Researcher: The target is the regulatory protein RecX from an unclassified Bacteroidota, possibly just one domain of it: MSSDDSSIPSPEAASQEARTITKLAAQKNDTSRASVFLDGEFAFEVHQDLVLEHGLCKGRTLSLDEQRAIEEEDAVLDDAEYAREYMRSRFRSKGYGPVRLRRELKQRGVDRHQIEDAMLLLDEEEVRDAAREHAQKRWPRLADEEDPRRRRQKLKGYLRRRGFSYDTIRRAADEVEREAEKG

The starting design is a 71-residue minibinder: SERERLELIRDKLAKAYIEVAQDDEDDDEAAEIRKRLAHLYRAVENLIDDLEGGGGSTPAAARRRRRRRRR

Predicted complex (target, then binder):
């Protein structure tokens, strides 16, 4: 049976035209990334994790297929790392809750699976503590609202905008109101 | 924190690897040093993953799935 398909690529030629890493250097703007030079020319950038995983070094040869595979891994790893770093930075510095963190990552184009993987790293107890802290700081600023139900609704709206879930908001509001009744 | 200390160590291991990888002559000792640095880097990453609350099926499994390109 003869093969007559002219659409068959010439993968062996591409795979065998390997180029040699002539320079590998951490990037000044983001030292977690490295620049890879092949045959004296800049070829691609890559996360340090993949540099070490794939054993990249000066003198190593890379086929085009190997380069493409590494670049594809970098795109997936880069998004995952971005999601984790974004989540922790915004949680730590702004105290945003999970709902807002998911929304912001989605708006930045992060894949749904990578968003959820990053959210698994967020400690549920830390989230509840953050919501309580926000509620404790906000409640006195709502003292102008004399109606307790309206004051509670204003607090809950604030916490919702910061990205906390319904259960977390309810618990934080209950705690803050209970503390105010004792004092 | 312990996590921040491990992240610093991880990043120092990567920088050490890259330094050895840049000044390479073809010798077996440099290759062995790079292999050992890569093993240490991975070990530190695993410790960081363990600190993040680790049922063995969550962060480590998700990292392996992402590296395998689940599409």
């Amino acid at each position: 049976m003869s093969s007559d398909d002219s659409s068959i690529p010439s993968p062996e030629a591409a795979s065998q035209e390997a180029r040699t890493i002539t320079k590998l250097a951490a990037q000044k703007n983001d030292t977690s990334r490295a620049s890879v030079f092949l045959d004296g020319e800049f070829a691609f950038e890559v996360h340090q994790d993949l540099v070490l995983e794939h054993g990249l070094c000066k003198g190593r040869t890379l086929s085009l297929d190997e380069q493409r595979a590494i670049e594809e891994e970098d795109a997936v790893l880069d998004d995952a790392e971005y999601a984790r770093e974004y989540m922790r930075s915004r949680f730590r510095s702004k105290g945003y809750g999970p709902v807002r963190l998911r929304r912001e990552l989605k708006q930045r184009g992060v894949d749904r699976h990578q968003i959820e993987d990053a959210m698994l790293l967020l400690d549920e107890e830390e989230v509840r503590d953050a919501a309580r802290e926000h509620a404790q700081k906000r409640w006195p600023r709502l003292a102008d609202e004399e109606d307790p139900r309206r004051r509670r609704q204003k607090l809950k709206g604030y916490l919702r905008r910061r990205g906390f879930s319904y259960d977390t908001i309810r618990r934080a509001a209950d705690e803050v109101e209970r503390e105010a009744e004792k004092g | 924190s312990e996590r921040e200390r491990l992240e610093l160590i991880r990043d120092k291991l990567a920088k050490a690897y890259i330094e050895v990888a840049q000044d390479d002559e073809d010798d077996d000792e440099a290759a062995e040093i790079r292999k050992r640095l890569a093993h240490l880097y991975r070990a530190v990453e695993n410790l960081i993953d363990d600190l993040e609350g680790g049922g063995g099926s969550t962060p480590a499994a998700a990292r392996r799935r992402r590296r395998r390109r689940r599409r």

How does it sit?

Modeller: All structures and binding effects here are computed, not measured. The binder's first two helices lie against the target's Gln48, Val51, Leu52 and the loop that follows. Its arginine-rich third helix reaches the target's Val76 and Asp117.

Researcher: Is the binder's Arg66 to Phe tolerated without loss of affinity?

Modeller: Yes, and predicted affinity even improves, so this becomes the running best. Both side chains rest on the target's Val76 from the third helix, but an aromatic ring probably suits that nonpolar patch better than a charged group.

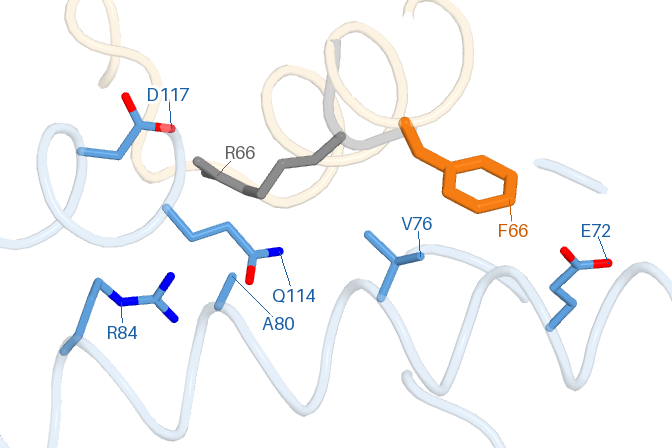
Arg66 to Phe near the target's Glu72, Val76 and Ala80, with the old side chain gray, the new one orange and target residues blue. Dashes in these pictures mark polar contacts in a single prediction; the description keeps to bonds found in a majority of the models.

Researcher: Which way does binding move with Ser57 to Thr, in the binder's loop?

Modeller: Neither way in the predictions, so serine stays. Both residues touch the target's Leu121 and make a backbone hydrogen bond to its Arg84. Threonine also leans on Arg84, to no evident benefit.

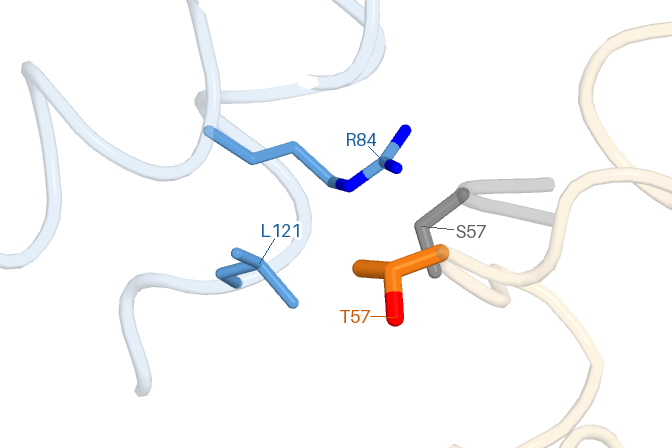
Ser57 to Thr beside the target's Arg84 and Leu121.

Researcher: Is the binder improved by Tyr17 to Phe with Ile18 to Glu, in its first helix?

Modeller: It appears not; predicted binding worsens sharply, with no reliable placement. Tyr17 lies against the target's Val51, Leu52 and Gly55 and hydrogen-bonds to its Leu56 backbone, while Ile18 covers its Leu24 and Ala25. Removing the hydroxyl or putting charge on a nonpolar patch could each be responsible.

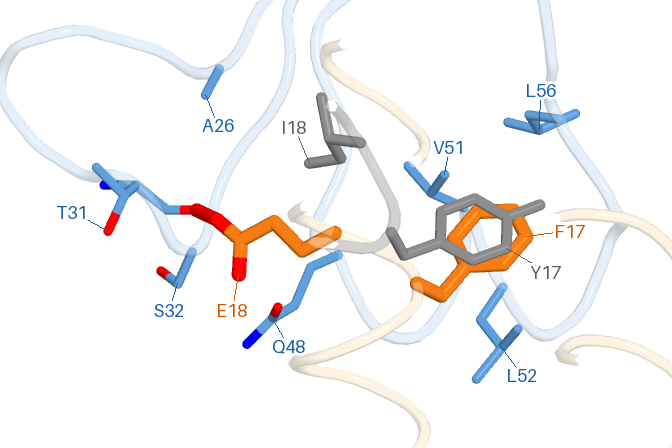
Tyr17 to Phe and Ile18 to Glu near the target's Val51, Leu52 and Leu56.

Researcher: Do Arg3 to Val, Ala60 to Phe and Phe66 to His make a stronger binder than the running best?

Modeller: No, a weaker one in the model, and the pose shifts. Phe60 reaches the target's Glu53, but Val3 finds no steady partner and His66 lets go of the target's Val76. That loss may matter, though the edits cannot be separated.

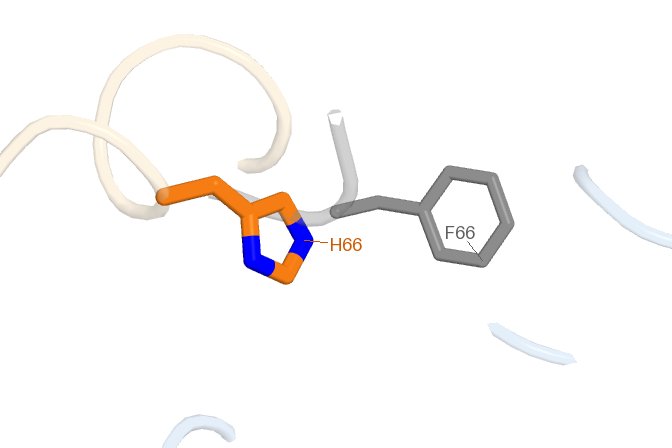
Phe66 to His, with the old binder laid onto the new pose and no target residue close enough to draw.

Researcher: Is Ala21 to Asp, in the first helix, tolerated?

Modeller: Yes, with predicted affinity about unchanged, and it is not kept. Like alanine, aspartate touches the target's Cys57 and hydrogen-bonds to its Lys58 backbone. It adds packing on the target's Leu24 and Lys58, but the pose shifts and contacts elsewhere are traded.

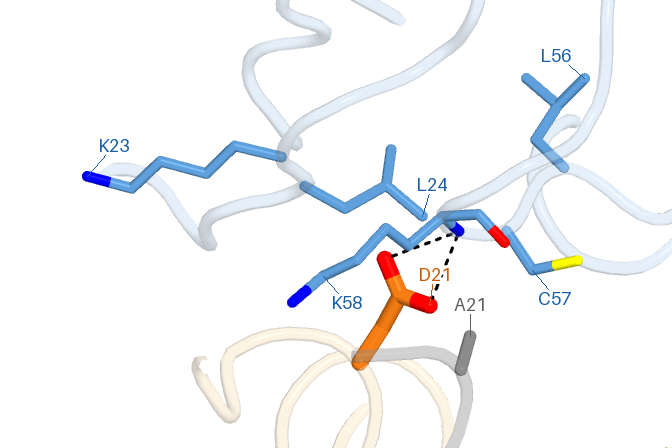
Ala21 to Asp beside the target's Leu24, Cys57 and Lys58.

Researcher: Which way does binding go with Gln22 to Tyr and Pro59 to Tyr?

Modeller: Steeply downward in the predictions, leaving no trustworthy pose. Gln22 hydrogen-bonds to the backbone of the target's Leu24, and Pro59 starts the third helix against the target's His47, Asp49 and Leu77. Either site may lack room for tyrosine.

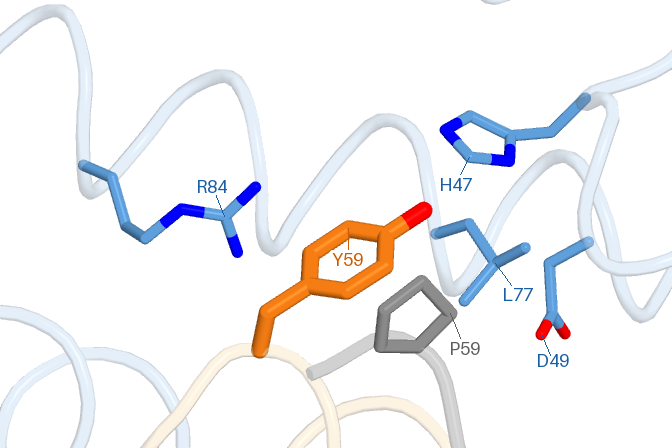
Pro59 to Tyr, laid onto the earlier pose, near the target's His47, Asp49 and Leu77.

Researcher: Does Ala38 to Trp, in the second helix, improve the binder?

Modeller: It appears not; modelled binding worsens. Tryptophan keeps alanine's contact with the target's Leu52 and adds a hydrogen bond to its backbone. However, the pose shifts and the binder's Ile18 leaves the target's Leu24, suggesting that the bulk displaces other contacts.

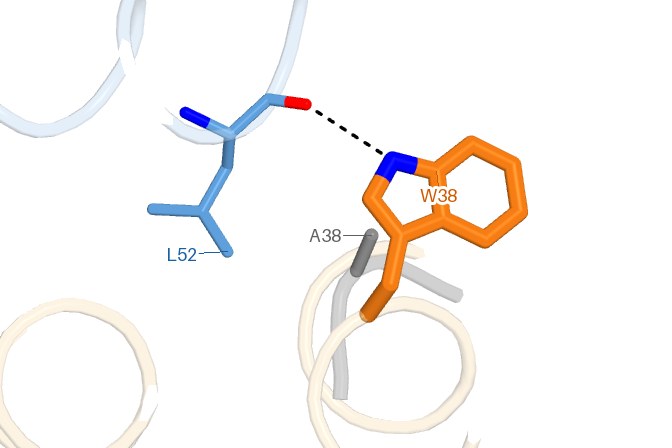
Ala38 to Trp beside the target's Leu52.

Researcher: Is the variant with Tyr17 to Leu and Arg69 to Lys stronger than the running best?

Modeller: No, it is predicted to be far weaker, with no dependable pose. Leucine lacks the ring and hydroxyl that tyrosine sets against the target. Arg69 forms a salt bridge with the target's Asp111, but lysine keeps the charge, so position 17 is the likelier cause.

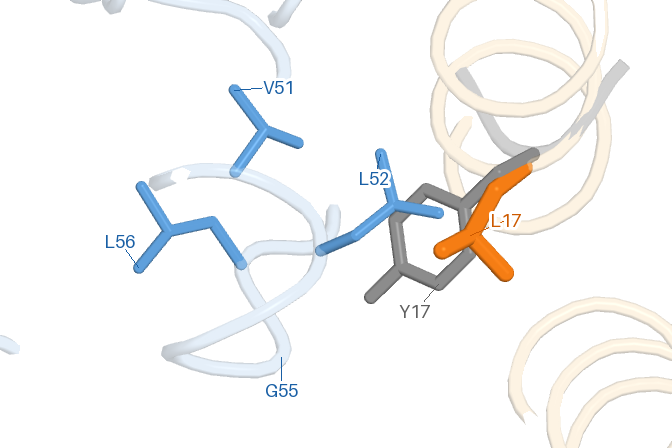
Tyr17 to Leu, laid onto the earlier pose, near the target's Val51, Leu52, Gly55 and Leu56.

Researcher: Are Asp23 to Val and Ala62 to Ile tolerated?

Modeller: Yes, and computed affinity rises, so both join the running best. In the third helix, Ile62 packs against the target's Leu77 and Ala80, which alanine only grazes. In the loop, Val23 just brushes the target's Lys58, where aspartate has no steady contact. Fuller nonpolar packing at 62 is a plausible, though unisolated, explanation.

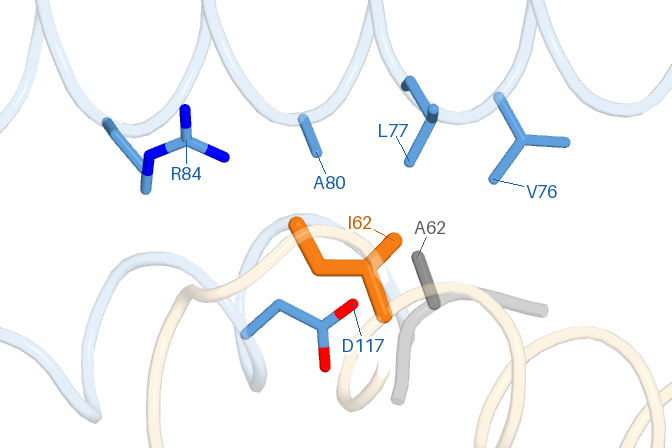
Ala62 to Ile near the target's Val76, Leu77 and Ala80.

Researcher: Which way does Tyr17 to Leu with Phe66 to Asn take binding?

Modeller: Far downward in the model. Leu17 retains only the target's Leu52, losing the wider packing and the backbone hydrogen bond. Asn66 still meets the target's Val76, but with a small polar group. Both may contribute.

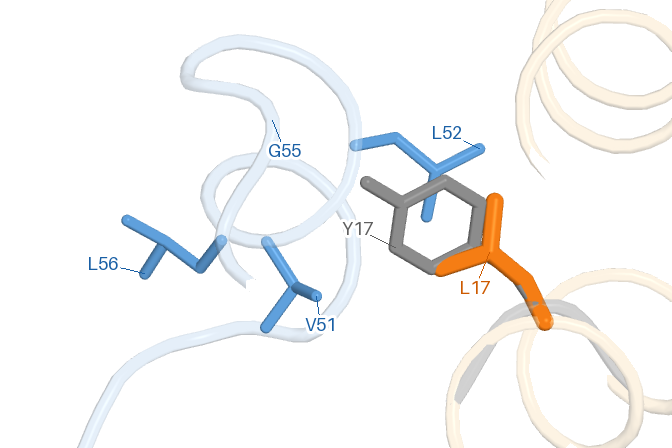
Tyr17 to Leu beside the target's Val51, Leu52, Gly55 and Leu56.

Researcher: Is the binder improved by Arg63 to Glu and Arg69 to Pro, in the third helix?

Modeller: It appears not; predicted binding falls and the pose moves. Arg63 forms salt bridges with the target's Asp49 and Glu53, which would probably repel glutamate. Pro69 loses arginine's contact with the target's His113 and may also disturb the helix.

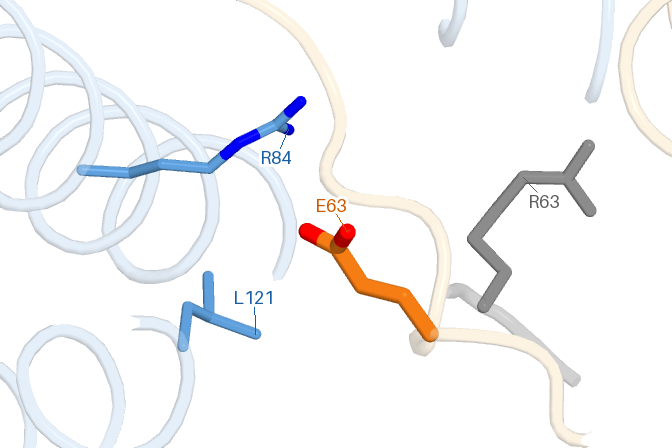
Arg63 to Glu, with the old binder laid onto the new pose, near the target's Arg84 and Leu121.

Researcher: Do Pro59 to Glu, Ile62 to Phe and Phe66 to Lys bind more strongly than the running best?

Modeller: No, much more weakly in the predictions. In a shifted pose, Glu59 pairs with the target's Arg84 and Phe62 meets its Ala80 and Asp117, but both leave its Leu77. Lys66 hardly reaches the target's Val76. The new salt bridge seems a poor exchange for that nonpolar packing.

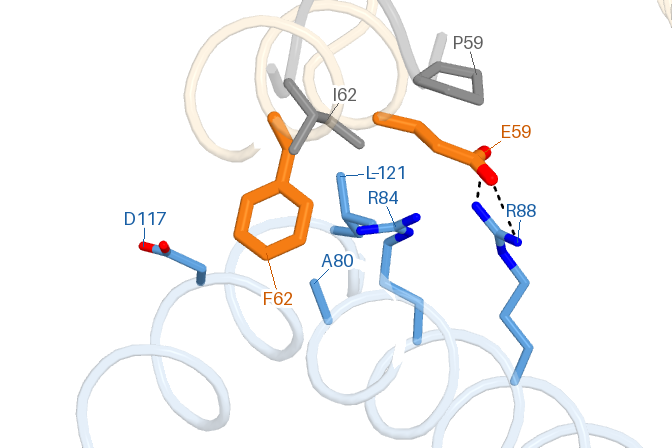
Ile62 to Phe and Pro59 to Glu, with the old binder laid onto the new pose, near the target's Ala80, Arg84 and Asp117.

Researcher: Are Ser57 to Phe, Arg63 to Ile and Arg65 to Ile tolerated?

Modeller: Yes, with modelled affinity about level, so the running best stands. Phe57 stays on the target's Leu121. Ile63 trades salt bridges for packing on the target's Leu50, Glu73 and Leu77, while Ile65 gives up a salt bridge to its Asp117. Gains and losses may cancel.

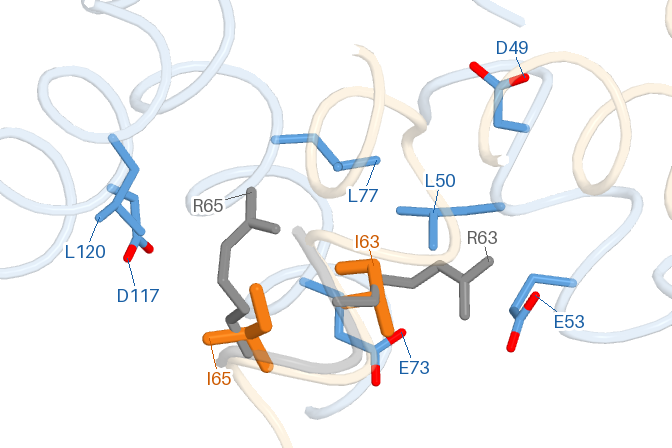
Arg63 to Ile and Arg65 to Ile near the target's Leu50, Glu73, Leu77 and Asp117.

Researcher: Which way does binding move with Phe66 to Thr?

Modeller: Downward, the model predicts. Threonine still touches the target's Val76 but offers less nonpolar surface, and several contacts elsewhere rearrange. As a lone edit, it supports the value of the ring here.

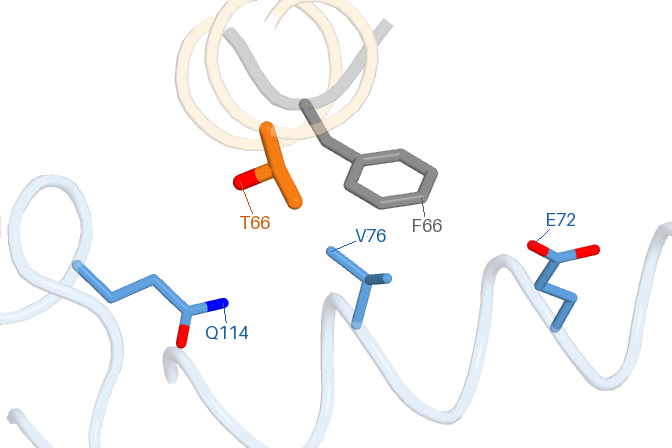
Phe66 to Thr near the target's Glu72, Val76 and Gln114.

Researcher: Does Arg68 to Ala, in the third helix, improve the binder?

Modeller: It appears so; predicted binding strengthens, and the edit is kept. Neither residue steadily touches the target, so direct contacts do not explain it. The binder's Arg63 and Phe66 do gain packing on the target's Glu73, hinting at an indirect effect.

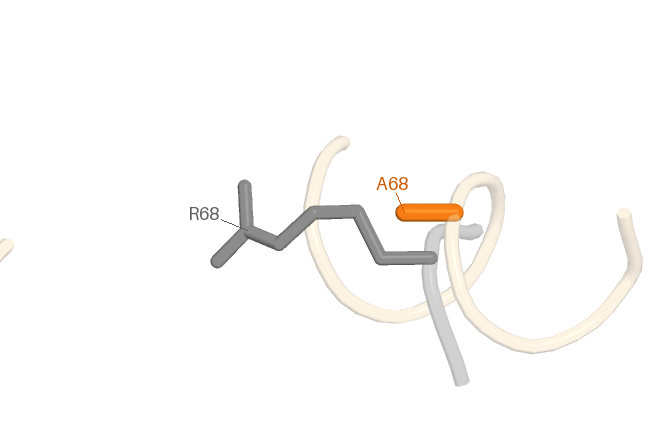
Arg68 to Ala, with no target residue close enough to draw.

Researcher: Is the variant with Gly55 to Leu, Ser57 to Val and Arg63 to Leu stronger than the running best?

Modeller: Yes, it is predicted to be stronger, and all three carry forward. In the binder's loop, glycine only skims the target's Leu120, whereas Leu55 packs on its Leu121, and Val57 covers both. Leu63 exchanges salt bridges for packing on the target's Leu50, Glu73 and Leu77. Broader nonpolar coverage probably helps, but no single edit can take the credit.

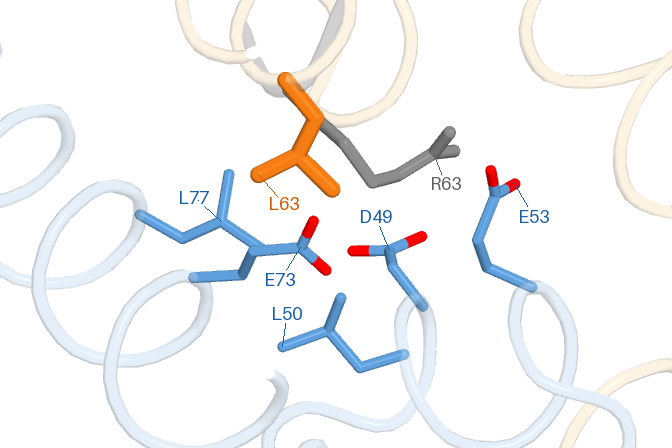
Arg63 to Leu near the target's Leu50, Glu73 and Leu77.

Researcher: Which design is best overall?

Modeller: That one, predicted to bind far better than the start, with a confidently modelled interface: SERERLELIRDKLAKAYIEVAQVDEDDDEAAEIRKRLAHLYRAVENLIDDLEGGLGVTPAAILRRFRARRR

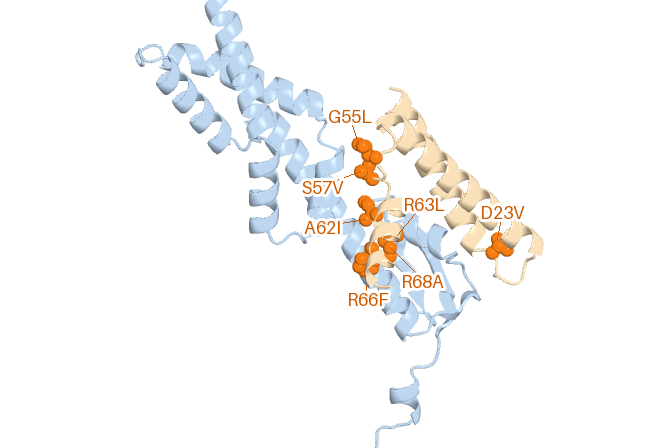
The whole final complex, with the target pale blue, the binder pale orange and side chains that differ from the start as orange spheres.

Researcher: What does this target want from a binder?

Modeller: The predictions favor keeping the binder's Tyr17, with its ring on the target's Val51 and Leu52 and its hydrogen bond to the Leu56 backbone. Every replacement fares far worse, though each comes with another edit. They also favor retaining Ile18 and Gln22 at the target's Leu24, and a small residue at binder position 38.

In the third helix, they favor Phe66 on the target's Val76, with Pro59, Ile62 and Leu63 around its Leu77, and alanine over arginine at binder position 68. Aliphatic side chains at loop positions 55 and 57 appear to suit the target's Leu120 and Leu121. The binder's Arg65, Arg67 and Arg70 pair with nearby target acids, although the salt bridges at 63 seem replaceable.

The predictions argue against small or polar residues at binder position 66 and tryptophan at 38 and, less certainly, against acids at 18 or 63, proline at 69, and tyrosine at 22 or 59.